Tuning an antibody against transcription elongation factor 1 homolog

A leucine sits at the heart of this site, its greasy side chain set between a cysteine-bearing loop and a pair of acidic residues. It belongs to the metazoan transcription elongation factor 1 homolog, and the binder is an antibody Fv. All structures and effects described here come from computation, and none was measured in an experiment.

The target sequence is: MGQRKSKPKPPPKKKMTGILETQFTCPFCNHEKSCDVKMDRARNTGVISCTVCLEDFQTPIKCQSESVDVYSDWIDAFEAANQ

The starting design is: VH: QVQLVESGPALVKPTQTLTLTCSFSGFSLSDSDLIISWIRQPPGKALEWLALIRSYDIKYYSSSLKTRLTISKDTSKSQVVLTMTNMDPVDTATYYCARIEKYREEGSVAFDLWGRGTLVTVSS VL: QPVLTQPPSASGTPGQRVTISCSGSSSFPSDYSASWYQQVPGTAPKLLIYGNSNRPSGVPDRFSGSKSATSASLAISGLQSEDEADYYCAATGTSDGNTIVFGGGTKLTVL

Predicted starting complex, target first:
Amino acid sequence: MGQRKSKPKPPPKKKMTGILETQFTCPFCNHEKSCDVKMDRARNTGVISCTVCLEDFQTPIKCQSESVDVYSDWIDAFEAANQ
Amino acid sequence: QVQLVESGPALVKPTQTLTLTCSFSGFSLSDSDLIISWIRQPPGKALEWLALIRSYDIKYYSSSLKTRLTISKDTSKSQVVLTMTNMDPVDTATYYCARIEKYREEGSVAFDLWGRGTLVTVSS
Amino acid sequence: QPVLTQPPSASGTPGQRVTISCSGSSSFPSDYSASWYQQVPGTAPKLLIYGNSNRPSGVPDRFSGSKSATSASLAISGLQSEDEADYYCAATGTSDGNTIVFGGGTKLTVL
Repeated sequence: MGQRKSKPKPPPKKKMTGILETQFTCPFCNHEKSCDVKMDRARNTGVISCTVCLEDFQTPIKCQSESVDVYSDWIDAFEAANQ
Repeated sequence: QVQLVESGPALVKPTQTLTLTCSFSGFSLSDSDLIISWIRQPPGKALEWLALIRSYDIKYYSSSLKTRLTISKDTSKSQVVLTMTNMDPVDTATYYCARIEKYREEGSVAFDLWGRGTLVTVSS
Repeated sequence: QPVLTQPPSASGTPGQRVTISCSGSSSFPSDYSASWYQQVPGTAPKLLIYGNSNRPSGVPDRFSGSKSATSASLAISGLQSEDEADYYCAATGTSDGNTIVFGGGTKLTVL
């Protein structure tokens, strides 16, 4: 039985962004629906932060990026740091 | 050696805007983990959280006071500023700034360093 | 109305053990960590306990914290006269929408 970590598949990038924002689980404290995403498209930067443990992450974004893409990047960075 | 000092007016008239400054020394706001929060305490009453500011200009405000509060930071001056509009006598309180420490192994936070506080009286 | 509820007062005699409770919504403290603060009258609060049960450097080991399914607790053993103060619990991410919430405070009297 192989053990491997894989990143979650991003949800569809359109009409579902509001629902996805309320579904994000913080990787540090594991609280559900605890993460806020701020998309600064003028600076091509997304920031995600947990309102419970106050951990955060910043990542570059593109014009078609959605909040779930910022979250996916955070999860990838979290998993890489914990290997 | 690390400390926080609140400064601002001791007396404010009703409807005026209060501006408070938290000056800190022994560390730098350029640290990505630095989180500064404001808390107030009316005389003889409980502590009430107002706002916090953290890395990437992320800000949170008390839900009941959100429309009256603005928090900002100036890393070059090692300062955090709180602005509260439309002051009323019920806003008379000691205002504290405090540092929030992140305890990553715990997944928790706490106010590990407090200023001495500054009393703001709103005249009747 | 406070999200975190503490008894308004507590008392004990020197040498005794006193506990102060902090309770909230059904998700606290089971899902959220508590912190505890001591405020001697006329002074700023001081951190006693973070992460439910951890003491920062400089806090005597007679202060301890714990939680159950329904409440967080601060215990003070070997009670001393200088422990007379107000005590506050706090938590993040409670059900009232505030990022940080304090309890209403407990005034501890040493008899």

Binder residues carry H: or L: for the heavy or light chain and are numbered sequentially along each chain, while target residues have no prefix. That leucine is L54, and at the start H:I35, H:R54, H:I100, H:K102 and H:V109 surround it. CDR-H2 lies across the strands bearing V47, S49 and D56, CDR-H3 pairs its basic residues with E55, and the light chain meets the loop residues H31 and V52. Each mutant is made from the incumbent, the best design so far, and compared with it.

H:I58Q scores about level with the starting design, which stays the incumbent. The CDR-H2 isoleucine lies against V47, S49 and D56. Glutamine keeps V47 and hydrogen bonds to S49, so a polar contact seems to make up for the lost packing on this mixed surface.

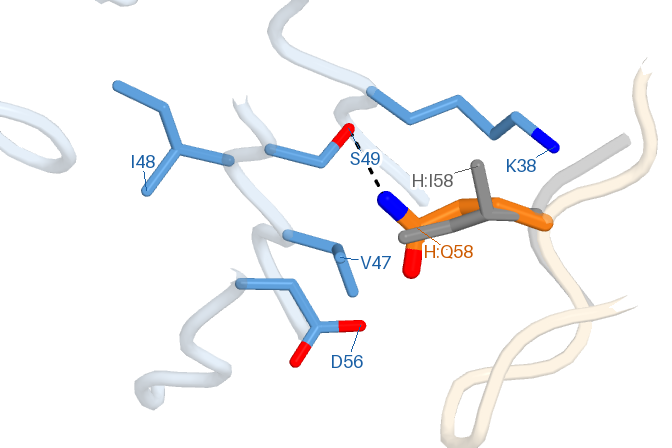
H:I58Q beside V47, S49 and D56, with the old side chain gray, the new one orange and target residues blue. Throughout, dashed lines are the polar contacts of just the one model drawn; the discussion ignores those that don't recur across predictions.

H:Y56V leaves computed binding essentially unchanged and is not kept. The CDR-H2 tyrosine rests on V47, D56 and Q58, whereas the shorter valine finds no lasting partner. H:R54 and H:S55 lose hydrogen bonds, while H:D57 gains a salt bridge to R43 but approaches the like-charged D40. These shifts may roughly cancel.

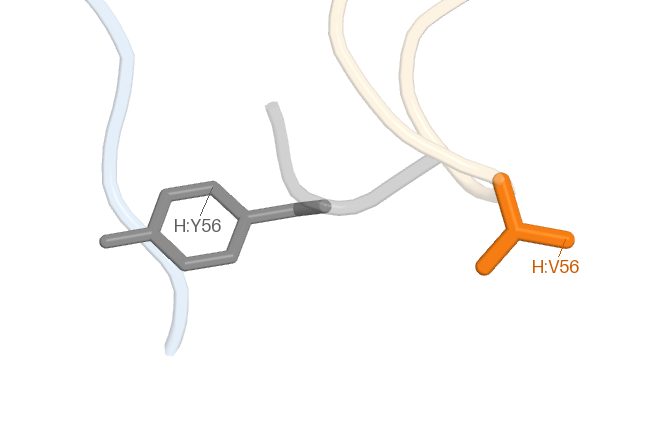
H:Y56V, with the old binder laid onto the new pose and no target residue near enough to draw.

H:R54N/L:Y32Q ranks about the same as the incumbent and is set aside. The CDR-H2 arginine forms a salt bridge with D56 and hydrogen bonds to the backbone of C50, L54 and E55, while asparagine only hydrogen bonds to D56. In CDR-L1, glutamine gives up the tyrosine's packing on H31 and V52, merely grazing H31. A new backbone hydrogen bond between L:G93 and T51 may offset some of this.

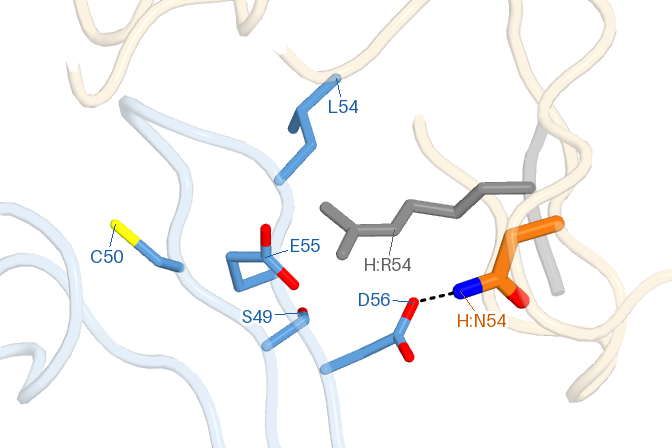
H:R54N beside C50, L54, E55 and D56.

With H:D57L, computed binding goes up, and this mutant becomes the incumbent. The CDR-H2 aspartate only brushes K38. Leucine packs against D40 and V47, and its backbone hydrogen bonds to K38, while H:Y56 moves from V47 and D56 over to R43. Covering V47 and removing a negative charge near D40 both plausibly help.

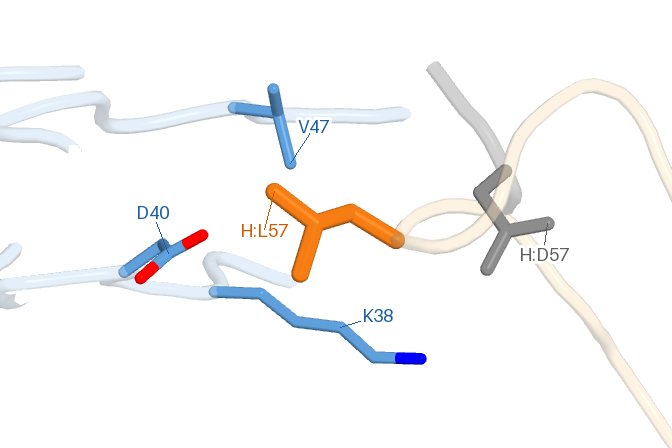
H:D57L beside K38, D40 and V47.

H:Y60L/H:I100N scores far below the incumbent. The CDR-H2 tyrosine hydrogen bonds to D36 and S49 and packs on T51, and the CDR-H3 isoleucine sits against L54. The mutant has no reliable predicted pose. Leucine lacks the hydroxyl and asparagine brings a polar group to a hydrophobic contact, so either could be responsible.

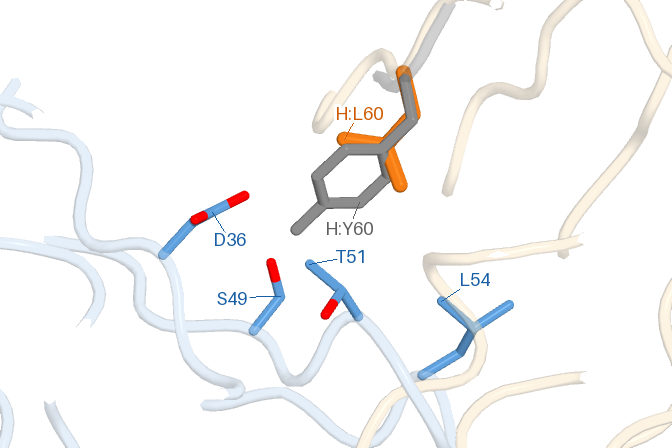
H:Y60L beside D36, S49, T51 and L54, with the mutant laid onto the earlier pose.

H:R54I/L:T94N is superior by the score, and both mutations are carried forward. Isoleucine keeps the arginine's packing against D56 but gives up its salt bridge. In CDR-L3, neither threonine nor asparagine holds a steady contact with the target. The contacts do not explain the gain, and neither mutation can be credited alone.

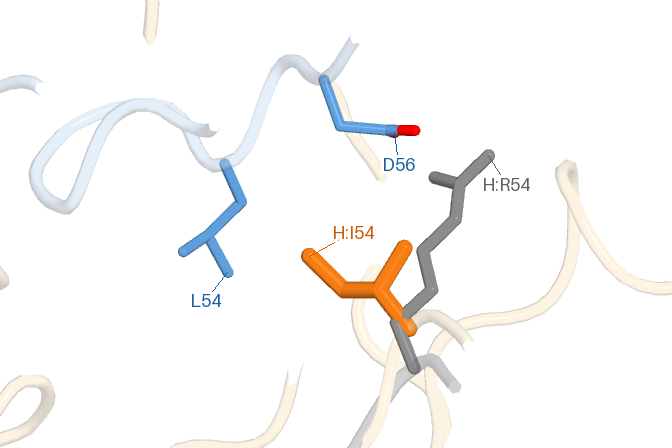
H:R54I beside L54 and D56.

H:R104I ranks lower and is dropped. The CDR-H3 arginine lies along E55 and forms a salt bridge with it, while isoleucine touches F28 instead. The new hydrophobic contact apparently cannot replace the charge pairing with this glutamate.

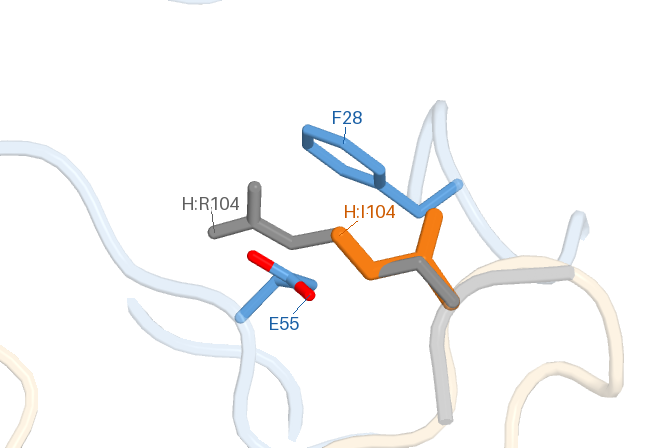
H:R104I beside F28 and E55.

For H:Y56E/L:Y32D, computed binding goes down sharply, and no dependable pose emerges. In the incumbent, H:Y56 hydrogen bonds to D40 and rests on R43, and L:Y32 covers H31 and V52. Both rings give way to acids facing a site already rich in carboxylates. Repulsion and lost packing are reasonable suspects, though the pair cannot be separated.

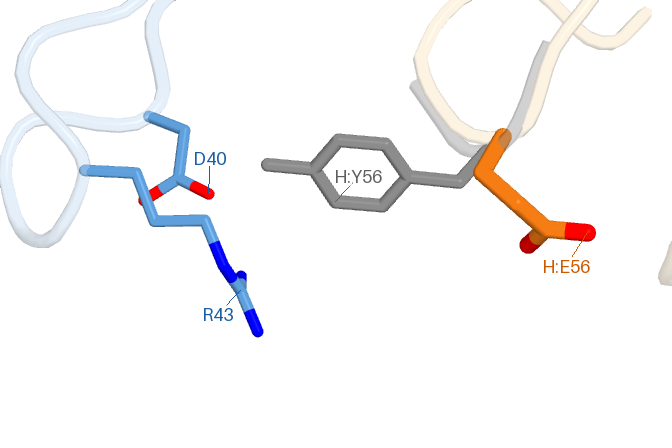
H:Y56E beside D40 and R43, with the mutant laid onto the earlier pose.

L:Y32R scores above the incumbent and takes its place. Arginine keeps the tyrosine's contact with V52 but loses the one with H31, and it makes no salt bridge, so the contacts alone do not account for the improvement. Its long aliphatic stem can cover a valine, and its positive charge may suit the generally acidic site.

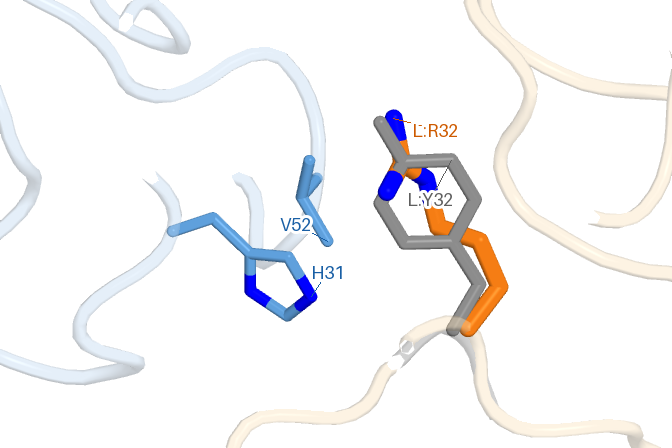
L:Y32R beside H31 and V52.

L:R32G is inferior by the score, so the arginine stays. Glycine has no side chain to lay against V52, and elsewhere H:K102 loses a salt bridge to D56, although H:I35 gains packing on L54. This CDR-L1 position seems to benefit from a side chain that reaches the target loop.

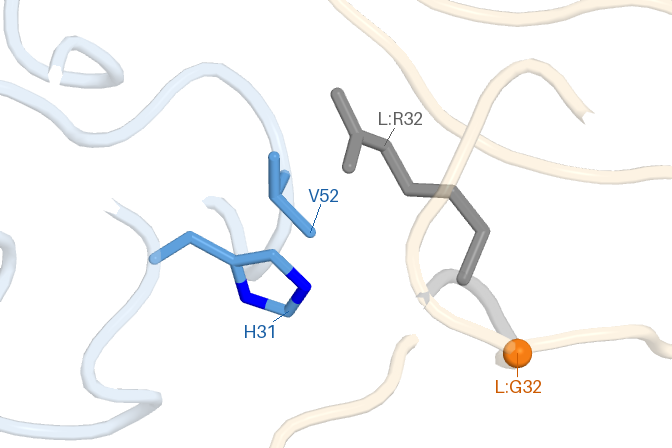
L:R32G beside H31 and V52.

H:I54N/H:Y60L ranks far lower, with no credible pose. It removes the isoleucine that packs on D56 and the tyrosine that bonds to D36 and S49. Asparagine at H:54 was tolerated in an earlier background, whereas H:Y60L has now appeared in two heavy losses. That casts suspicion on losing the tyrosine without isolating it.

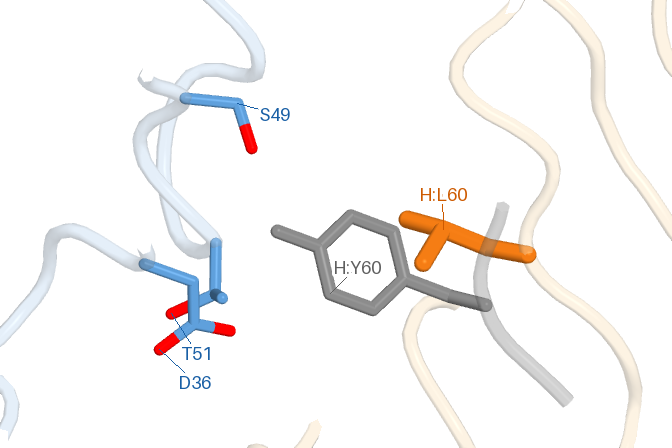
H:Y60L beside D36, S49 and T51.

Computed binding goes down with H:Y60M/L:T92V. Methionine still packs on T51 and also reaches L54, but the hydrogen bonds to D36 and S49 disappear. In CDR-L3, valine keeps the threonine's packing on V52 but cannot bond to its backbone. Each mutation removes a hydroxyl, and either loss could matter.

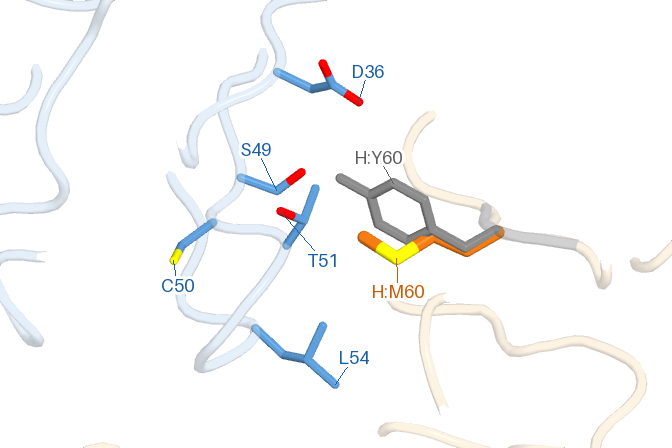
H:Y60M beside D36, S49, T51 and L54.

H:Y56K scores below the incumbent. Lysine makes no stable contact in place of the tyrosine's hydrogen bond to D40 and packing on R43, and the H:K102 salt bridge to D56 also goes. Valine was tolerated here earlier, but the tyrosine had different partners before H:D57L and seems to matter more in its new setting.

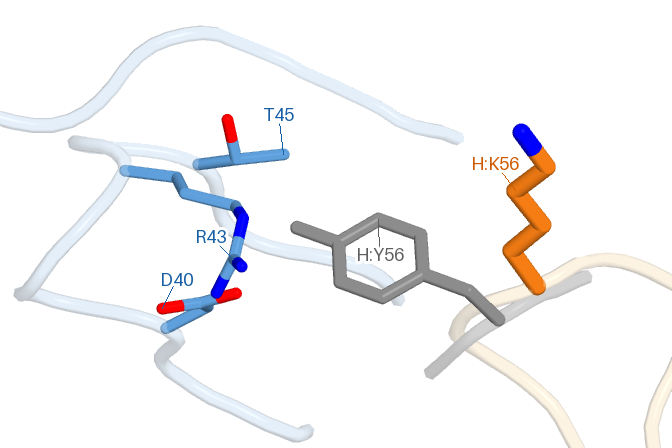
H:Y56K beside D40, R43 and T45.

H:Y56R/H:I100P is far inferior by the score, and the binder adopts a different pose. The arginine pairs with D56 instead of meeting D40 and R43, and proline touches L20 where isoleucine packed on L54. Proline may distort CDR-H3, but either mutation could drive the move. A new salt bridge means little when the whole interface has shifted.

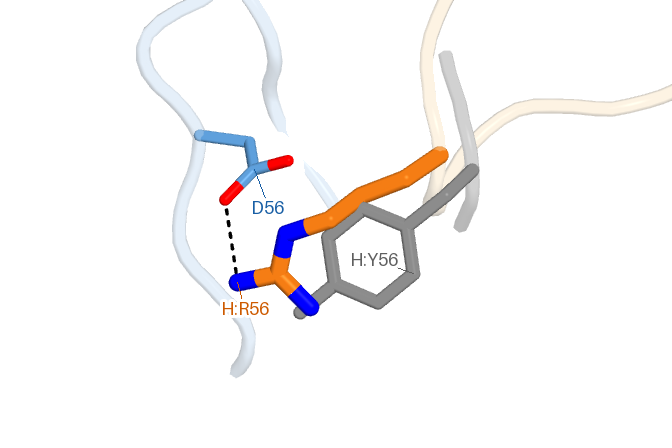
H:Y56R beside D56, with the old binder laid onto the new pose.

H:Y56P ranks lower. Proline keeps none of the tyrosine's contacts, neighboring H:L57 trades D40 for R43, and H:K102 again lets go of D56. Together with the lysine result, this suggests that the pairing of ring and hydroxyl is what suits D40 and R43.

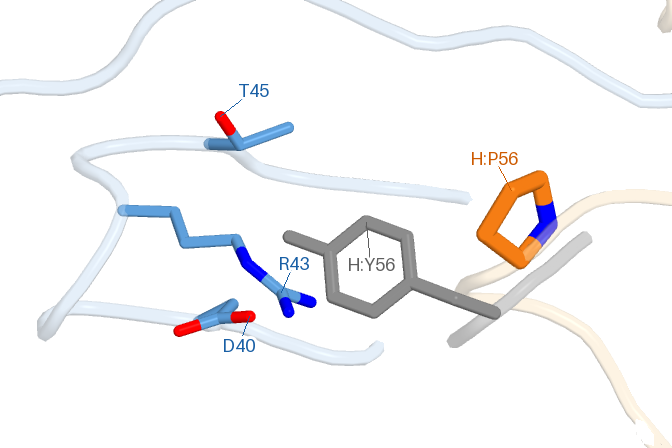
H:Y56P beside D40, R43 and T45.

With L:T92V, computed binding goes down steeply. Valine is nearly the same shape as threonine and still packs on V52, so the lost hydrogen bond to the V52 backbone is the likely cause. The drop is larger than when H:Y60M accompanied it, so the effects do not simply add, and that earlier loss cannot be pinned on the methionine.

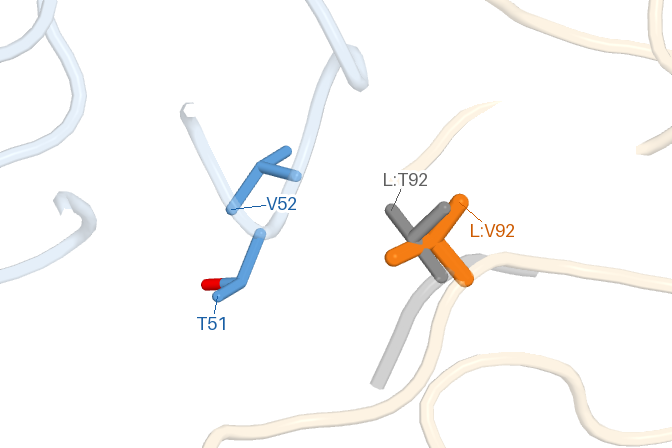
L:T92V beside T51 and V52.

H:I35W/H:I100E scores far below the incumbent and yields no trustworthy pose. H:I35 in CDR-H1 only skims L54, while H:I100 packs against it. Tryptophan may crowd this space, and glutamate would put a charge against the leucine and near E55 and D56. Their separate contributions are unknown.

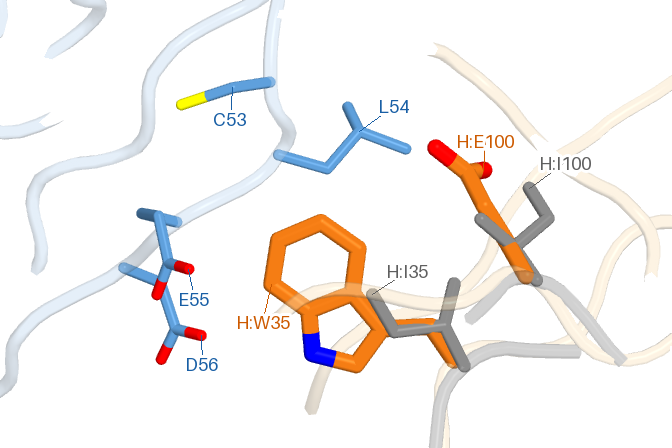
H:I35W/H:I100E beside C53, L54, E55 and D56, with the mutant laid onto the earlier pose.

The best design is therefore H:R54I/H:D57L/L:Y32R/L:T94N. It ranks far higher than the start, and its interface is predicted with moderate confidence.

Its sequence is: VH: QVQLVESGPALVKPTQTLTLTCSFSGFSLSDSDLIISWIRQPPGKALEWLALIISYLIKYYSSSLKTRLTISKDTSKSQVVLTMTNMDPVDTATYYCARIEKYREEGSVAFDLWGRGTLVTVSS VL: QPVLTQPPSASGTPGQRVTISCSGSSSFPSDRSASWYQQVPGTAPKLLIYGNSNRPSGVPDRFSGSKSATSASLAISGLQSEDEADYYCAATGNSDGNTIVFGGGTKLTVL

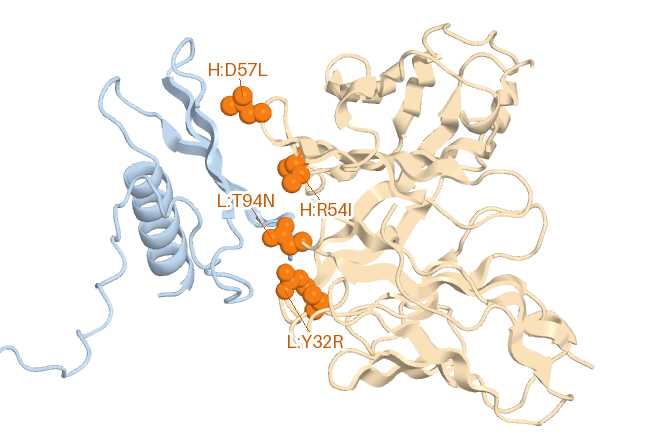
The whole final complex, with the target pale blue, the binder pale orange and side chains that differ from the start as orange spheres.

For this target, the predictions favor hydrophobic cover with well-placed polar groups around it. The clearest preferences are a threonine at L:92 to bond with the V52 backbone, an arginine at H:104 to pair with E55, a leucine at H:57 over V47 and D40, and, alongside that leucine, a tyrosine at H:56 for D40 and R43. At L:32, arginine is preferred to tyrosine or glycine against V52. H:58 accepts isoleucine or glutamine in the starting background, and H:54 does not appear to need a charge.

The modelled interface also rests on H:I100 and H:V109 against L54, H:K102 between E55 and D56, L:D31 against H31, and the H:Y60 hydroxyl at D36 and S49. These look worth keeping, although H:Y60 and H:I100 were changed only in combinations and the others not at all. The predictions argue against stripping the interface hydroxyls or trading the H:R104 salt bridge for hydrophobic contact. More tentatively, they disfavor adding acids opposite this acidic site and placing polar, proline or bulky residues around L54.